The target is a nucleotidyltransferase from Halobacteria.

Target sequence: MALESRYLAVVRTLTERLPEHLEWALTGSTAFALQGVPVEPNDVDVQTTEDGAYGIADRFPESVVDPVPFEEGDRIRSHFGALERRGVRVEIMGAVQKRDADGTWELPVDVAAHRTFAMADGTRVPVLSLEYEAKAYERLGRSERAKLLCEYAETDSA

Starting nanobody, numbered sequentially along the chain: EVQLLESGGGEVQPGGSLRLSCAASGFTVSTRHVSWYRQAPGKQREWVSIIKHDGRIEYAESVKGRFTISRDNAKNTLYLQMSSLRAEDTAVYYCARAYFTLYYDPNDLGFDYWGQGTLVTVKP

Computed backbone of the complex, before any changes:
């Protein structure tokens, strides 16, 4: 499925302007669509490291709509911020941690360990693997989404 | 600090109307998913409606055509206009804000910030 041009433009801008040493990957519906999952994108979502979150925000200061602060919810915490470009919200989540059932916080996500690459209009784009995402959604109780992602993770692994 | 304060609840006859308000502070209502939930006595909390950060709106099937969600960005306030009220709409109504847009599920996790609720009673 082809992405709408404004999403592609935003994704291209990220790949062009973020330095290679900054560990990041697309996540969420845009990343799923790039990996062949039949979902409609509604945002561009980025997972990265703690330093990466502030580094991304610093590179797009005119686009920041939410400054990057540390936020802790019941089940998830991260350095969270958002940009807006071309009418597209870009969510930035640095050092995402999920809470176990016993209340213990996991270590921050290792983005580089869980990312792979998808093609978007001739550009290689880092995306979190569907296998990792399925586990994350299952852990957060999103079983229907996790099943969908598992189906496409198995197709992609050949 | 994020706070949500509901108001506008009360008693109403079947077929009547009410408008609920949720005054938000500590965040801008237009930048996050914001939602209404309700909980009848002895029942599980139930999703009612959402405005997403991009302005898209969804309703639970049980309230479609009768309830209208809206927001006033200048007042940083979320609203729920309820009409054609029925006895089964009796509940404490809560507004809620999602933490992330990414892991949102209207029936489940991702809503971390809640108000204290406002009671709506539809007389039998």
């Amino acid at each position: 499925m082809a992405l709408e041009s404004r999403y592609l433009a935003v994704v291209r801008t990220l790949t062009e302007r973020l330095p290679e040493h900054l560990e990041w990957a697309l996540t969420g519906s845009t990343a799923f669509a790039l990996q062949g999952v039949p979902v409609e994108p509604n945002d561009v979502d980025v997972q990265t490291t703690e330093d990466g979150a502030y580094g991304i925000a610093d590179r797009f200061p005119e686009s920041v709509v939410d400054p990057v602060p540390f936020e802790e919810g019941d089940r998830i915490r991260s350095h969270f911020g958002a940009l807006e470009r071309r009418g597209v919200r870009v969510e930035i989540m640095g050092a995402v941690q999920k809470r176990d059932a016993d209340g213990t916080w996991e270590l921050p996500v290792d983005v580089a360990a869980h990312r792979t690459f998808a093609m978007a209009d001739g550009t290689r784009v880092p995306v979190l693997s569907l296998e990792y995402e399925a586990k994350a959604y299952e852990r957060l109780g999103r079983s229907e989404r996790a099943k969908l992602l598992c189906e496409y993770a198995e197709t992609d692994s050949a | 600090e994020v706070q949500l304060l509901e108001s506008g609840g009360g008693e109403v006859q079947p077929g009547g109307s009410l408008r609920l308000s949720c005054a938000a502070s500590g965040f801008t209502v237009s930048t996050r998913h914001v939602s209404w939930y309700r909980q009848a006595p002895g029942k599980q909390r139930e999703w009612v409606s959402i405005i997403k950060h991009d302005g898209r709106i969804e309703y639970a099937e049980s309230v479609k055509g009768r309830f209208t969600i809206s927001r006033d960005n200048a007042k940083n306030t979320l609203y729920l206009q309820m009409s054609s009220l029925r006895a089964e709409d009796t509940a404490v109504y809560y507004c809620a804000r999602a933490y992330f847009t990414l892991y949102y599920d209207p029936n489940d996790l991702g809503f971390d910030y809640w108000g204290q609720g406002t009671l709506v009673t539809v007389k039998p």

All structures and outcomes here are computed predictions, not measurements.

We begin with R32K in CDR1 and D108T in CDR3, which leave predicted binding about the same. The model cannot place either nanobody reliably, so there are no contacts to compare. The start remains the working design.

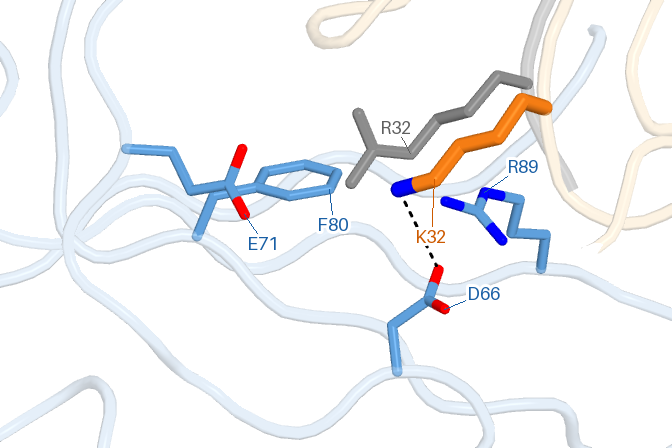
R32K with target Asp66, Glu71, Phe80 and Arg89, showing the old side chain in gray, the new in orange and the target in blue. The close-ups each come from a single predicted structure, whose polar contacts are dashed; the description keeps to bonds found in a majority of the models.

Round 2 tries Y103F in CDR3, and the nanobody is more likely to bind, by the model. A definite pose appears, with Phe103 against the target's Ser29, Phe32, Val39 and Arg145, and its backbone hydrogen-bonded to Arg142. Losing the hydroxyl may suit this partly greasy spot. The mutation is kept.

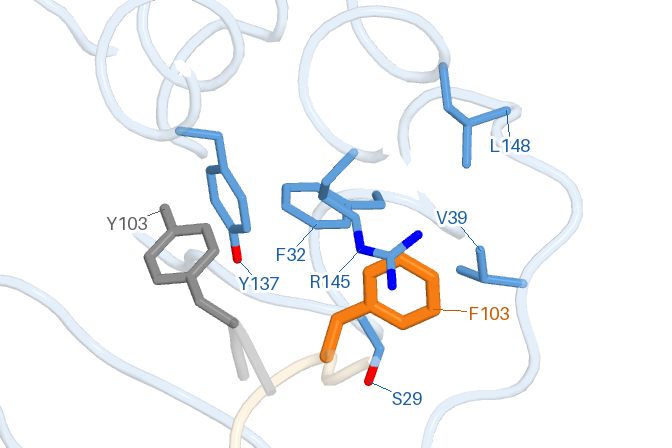
Y103F, superimposed, with target Ser29, Phe32, Val39 and Arg145.

T31K, R56M and F100W together are expected to hurt badly. Binder Thr31 and Arg56 only graze the target, whereas Phe100 rests on its Ile76, Phe80 and Met93. The variant has no dependable pose. Tryptophan may crowd that patch, though this round cannot single it out.

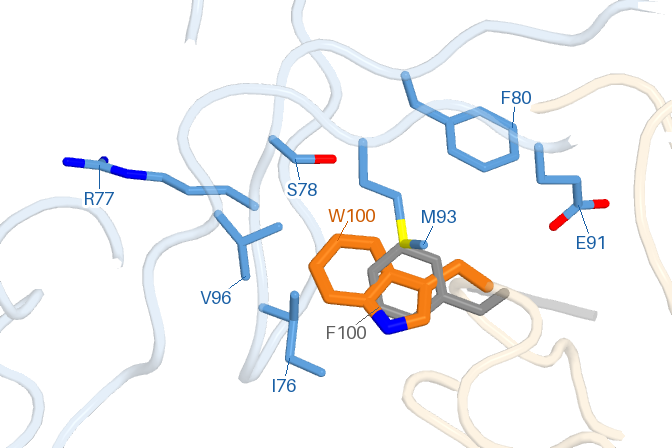
F100W beside target Ile76, Phe80 and Met93.

With D108E, predicted binding becomes less likely. Binder Asp108 forms a salt bridge to target Arg142, and with glutamate the placement turns uncertain. Since the charge is unchanged, side-chain length probably matters.

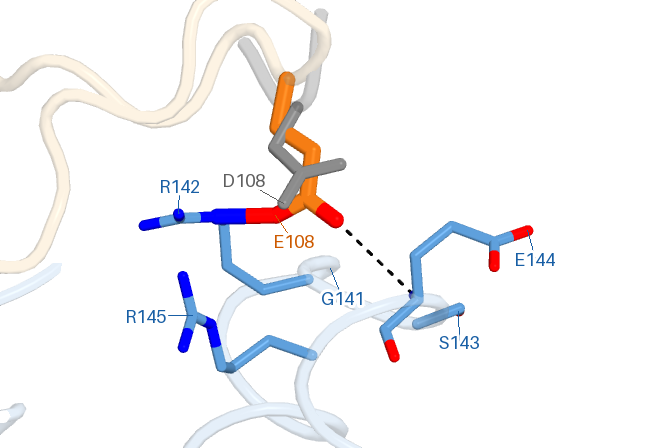
D108E near target Arg142 and Arg145.

Round 5 combines Y104N, D105G and D112Y in CDR3, and the modelled interface deteriorates sharply, leaving no clear pose. The first two positions contribute little contact, but Asp112 hydrogen-bonds to the target backbone at Asp74, Arg75 and Ile76. A tyrosine would struggle to reproduce that grip, which may be part of the cost.

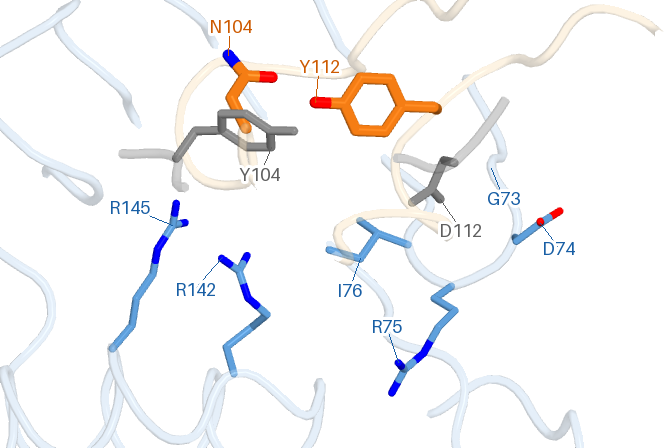
D112Y and Y104N with target Gly73 to Ile76, Arg142 and Arg145.

L102W alone is expected to hurt. In CDR3, Leu102 fits against target Gly28, Asp45 and Met93, and the model cannot settle the tryptophan version. The larger ring may simply lack room.

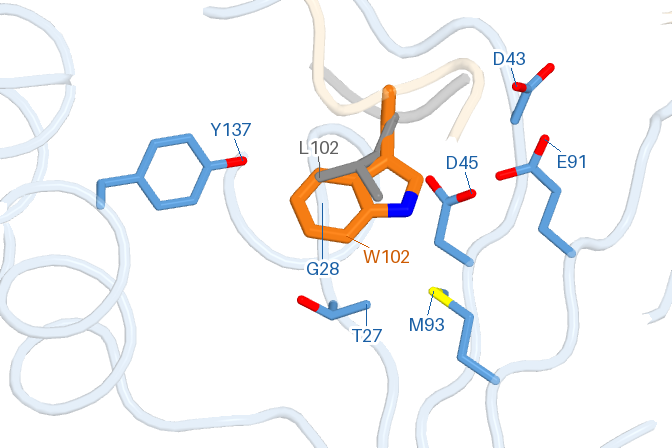
L102W among target Gly28, Asp45 and Met93.

Next comes F100S, and the modelled interface improves. Ser100 retains contact with target Phe80 but gives up Ile76 and Met93. Binder Phe103 now reaches both, along with target Lys98, while binder Leu102 leaves target Gly28. Shrinking one side chain seems to let another ring use the hydrophobic patch. Ser100 joins the working design.

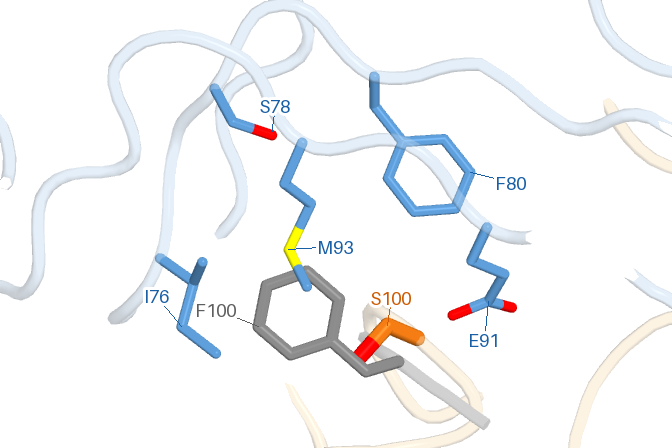
F100S with target Ile76, Phe80 and Met93.

R32N, Y99N and D112G make binding far less likely, by the model, and the pose becomes unreliable. Binder Arg32 normally pairs with target Asp66, Tyr99 lies across Ile76 and Phe80 while hydrogen-bonding to Glu71 and Ser78, and Asp112 holds the target loop around Arg75. All three side chains go at once, so the blame cannot be divided.

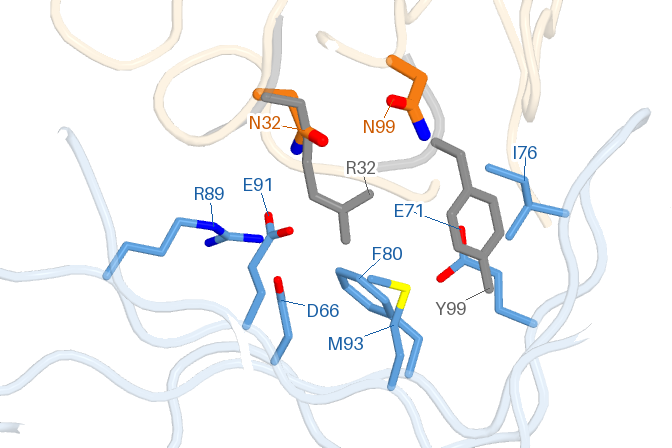
Y99N and R32N, superimposed, with target Asp66, Glu71, Ile76 and Phe80.

Round 9 brings H53D, S100N and Y113K, which are expected to hurt greatly. In the working design, His53 of CDR2 leans on target Arg89, Ser100 meets Phe80, and Tyr113 hydrogen-bonds to Glu71. The variant cannot be positioned with any certainty, so the contacts do not reveal which change matters most.

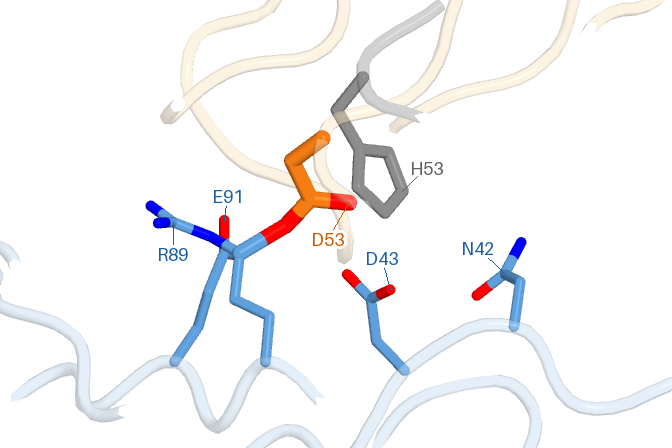
H53D near target Asn42, Asp43 and Arg89.

The CDR3 pair T101K and D105T is expected to help. Lys101 trades threonine's side-chain hydrogen bonds to target Asp43 and Glu91 for a salt bridge with Asp45 and a bond to the Arg89 backbone, a plausible match for this acidic surface. Position 105 moves from target Arg142 to Gly141 and hydrogen-bonds to the Leu140 backbone. Both mutations carry forward.

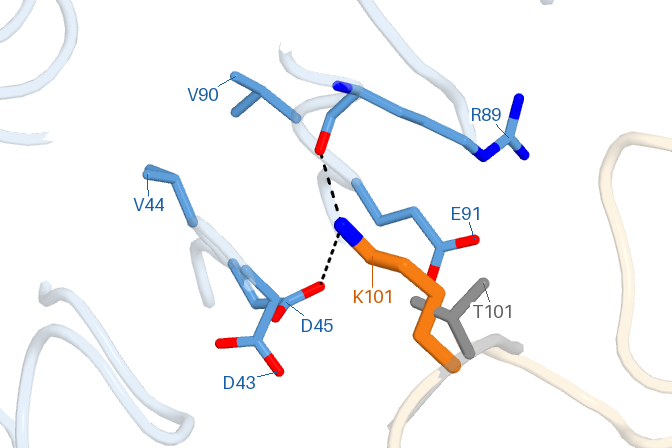
T101K with target Asp43, Asp45, Arg89 and Glu91.

Under H33Y and K101T, the modelled interface deteriorates. Binder His33 has no lasting contact, and Tyr33 merely brushes target Asp43. Thr101 regains its hydrogen bonds but forfeits the bridge to target Asp45, and binder Thr105 loses its bond to Leu140. Either mutation could be responsible, and neither is kept.

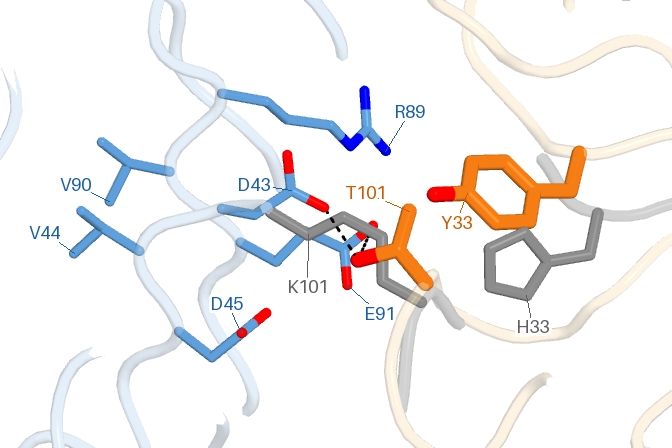
K101T and H33Y with target Asp43, Asp45 and Glu91.

Round 12 tries K101T with F103Y and D112F, and the model finds binding more likely. Tyr103 keeps the ring's contacts with target Ile76 and Met93, adds Tyr137 and Leu140, and hydrogen-bonds to Gln47 and Lys98. The ring has different neighbors than in round 2, which may explain why a hydroxyl is now welcome.

Thr101 again bonds to target Asp43 and Glu91, and binder Thr31 gains bonds to Asp66 and Arg89. Phe112 makes no persistent contact, so the aspartate's grip is dispensable in this setting. All three mutations enter the working design, with the credit unresolved.

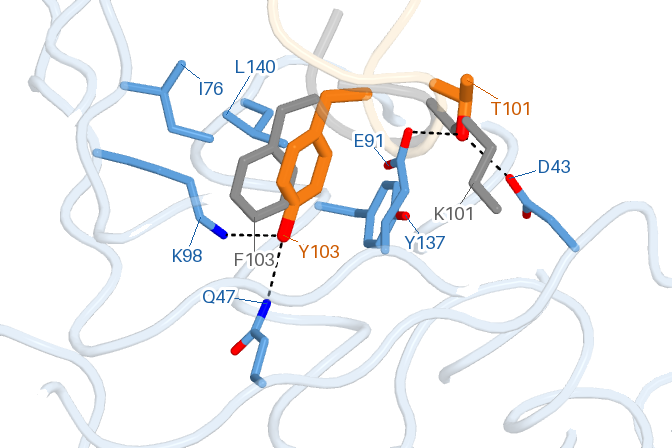
F103Y and K101T with target Asp43, Gln47, Glu91 and Lys98.

L102H, D108G and F111I, all in CDR3, are expected to hurt severely. His102 still meets target Asp45 but lacks leucine's contact with Met93 and its backbone bond to Glu91. Gly108 cannot form the salt bridges to target Arg75 and Arg142, and Ile111 loses phenylalanine's hold on Arg75, Ile76 and Leu140. Binder Tyr99 and Tyr103 also shed hydrogen bonds, suggesting a disturbance across the loop.

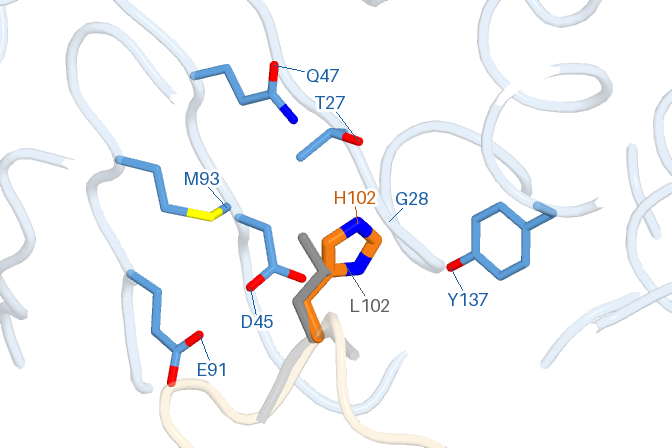
L102H among target Thr27, Asp45, Met93 and Tyr137.

Round 14 tests R32K by itself, and the nanobody is much less likely to bind, by the model. Arg32 bridges target Asp66 and Glu71 and lies against Phe80, while lysine yields no trustworthy pose. Arginine's broad, flat tip probably does what charge alone cannot. In round 1, this mutation had no settled interface to disrupt.

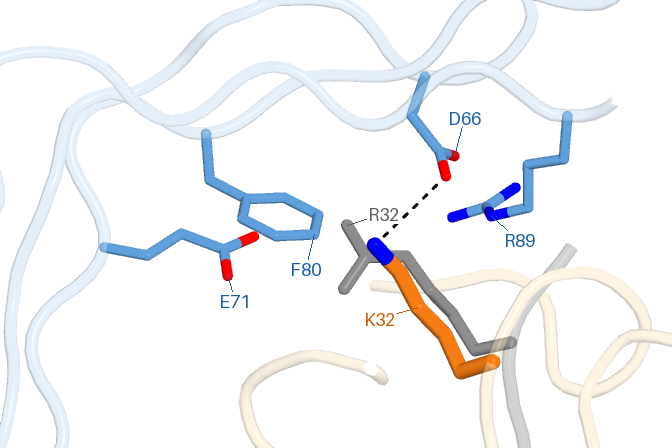
R32K beside target Asp66, Glu71 and Phe80.

With V29I, H53Y and T105D, the modelled interface improves. Position 29 in CDR1 stays clear of the target, Tyr53 rests on target Arg89 as histidine did, and position 105 still only skims Arg142. Binder Tyr99 and Asp108 gain contact with target Gly73 and Arg142, respectively, but the mutated sites offer no clear explanation. The working design takes all three.

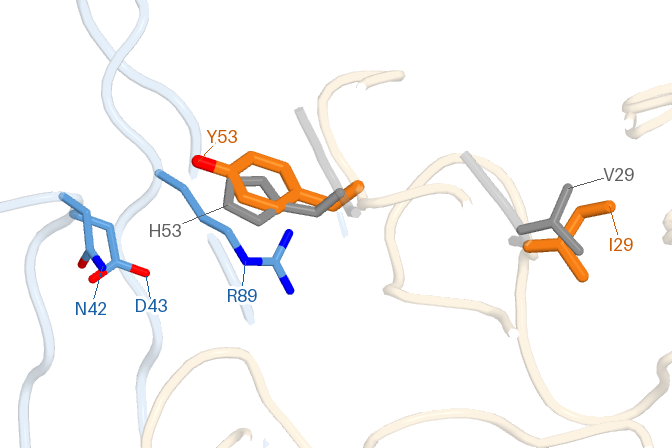
H53Y and V29I with target Asn42, Asp43 and Arg89.

Y99S, Y103Q and Y113D cause a steep fall in the predicted chance of binding. Tyr99 and Tyr103 both combine hydrogen bonds with contact on target Ile76 and Met93, while Tyr113 holds Glu72 and Gly73. Without them the model finds no convincing pose, probably because smaller polar side chains cannot cover the same surface.

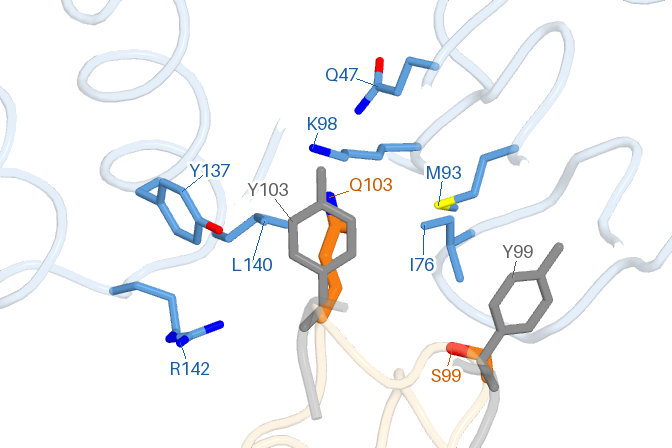
Y103Q and Y99S with target Gln47, Ile76, Met93 and Lys98.

Round 17 makes S100P, and the modelled interface deteriorates greatly. Proline adds target Ile76 and Met93 to serine's contact with Phe80, but binder Tyr99 loses Gly73 and Met93, and Thr101 loses its hydrogen bond to target Asp43. The rigid residue may distort the loop or compete with its neighbors. Serine stays.

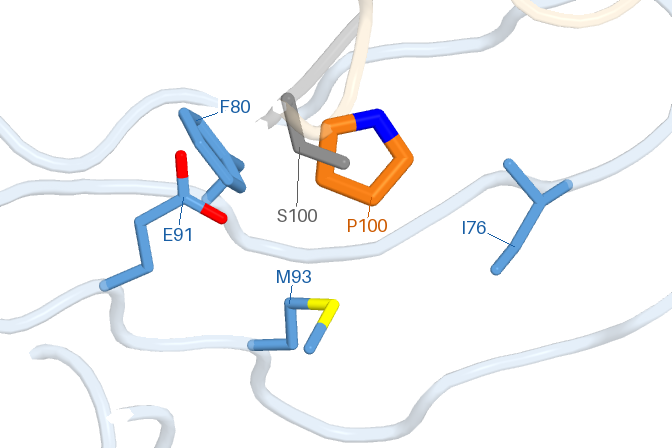
S100P beside target Ile76, Phe80 and Met93.

The best design overall comes from round 15. It differs from the start by V29I, H53Y, F100S and D112F, and is predicted to be far more likely to bind.

Its sequence: EVQLLESGGGEVQPGGSLRLSCAASGFTISTRHVSWYRQAPGKQREWVSIIKYDGRIEYAESVKGRFTISRDNAKNTLYLQMSSLRAEDTAVYYCARAYSTLYYDPNDLGFFYWGQGTLVTVKP

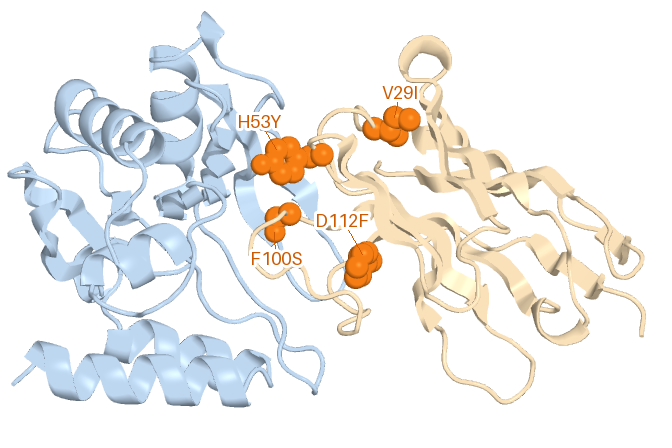
The whole complex, with the target in pale blue, the nanobody in pale orange and side chains that differ from the start as orange spheres.

Against this target, the predictions favor an interface carried mainly by CDR3. Tyrosines at binder positions 99 and 103 cover the target's Ile76 and Met93 while hydrogen-bonding to the surrounding residues, with Phe111 and Tyr113 adding aromatic contact. Between the tyrosines, the model prefers a small serine at 100 and leucine at 102. Position 101 suits a hydrogen-bond donor facing the target's acidic residues: threonine in the best design, lysine in an earlier one.

The favored charge pairs are specific: binder Arg32 for target Asp66 and Glu71, and binder Asp108 for target Arg75 and Arg142. The nanobody's Thr31, Tyr53 and Arg97 lend support. The predictions argue against bulk or proline at 100, tryptophan at 102 and stripping out the contacting tyrosines. They also discourage lysine at 32 and glutamate at 108, even though both preserve the charge.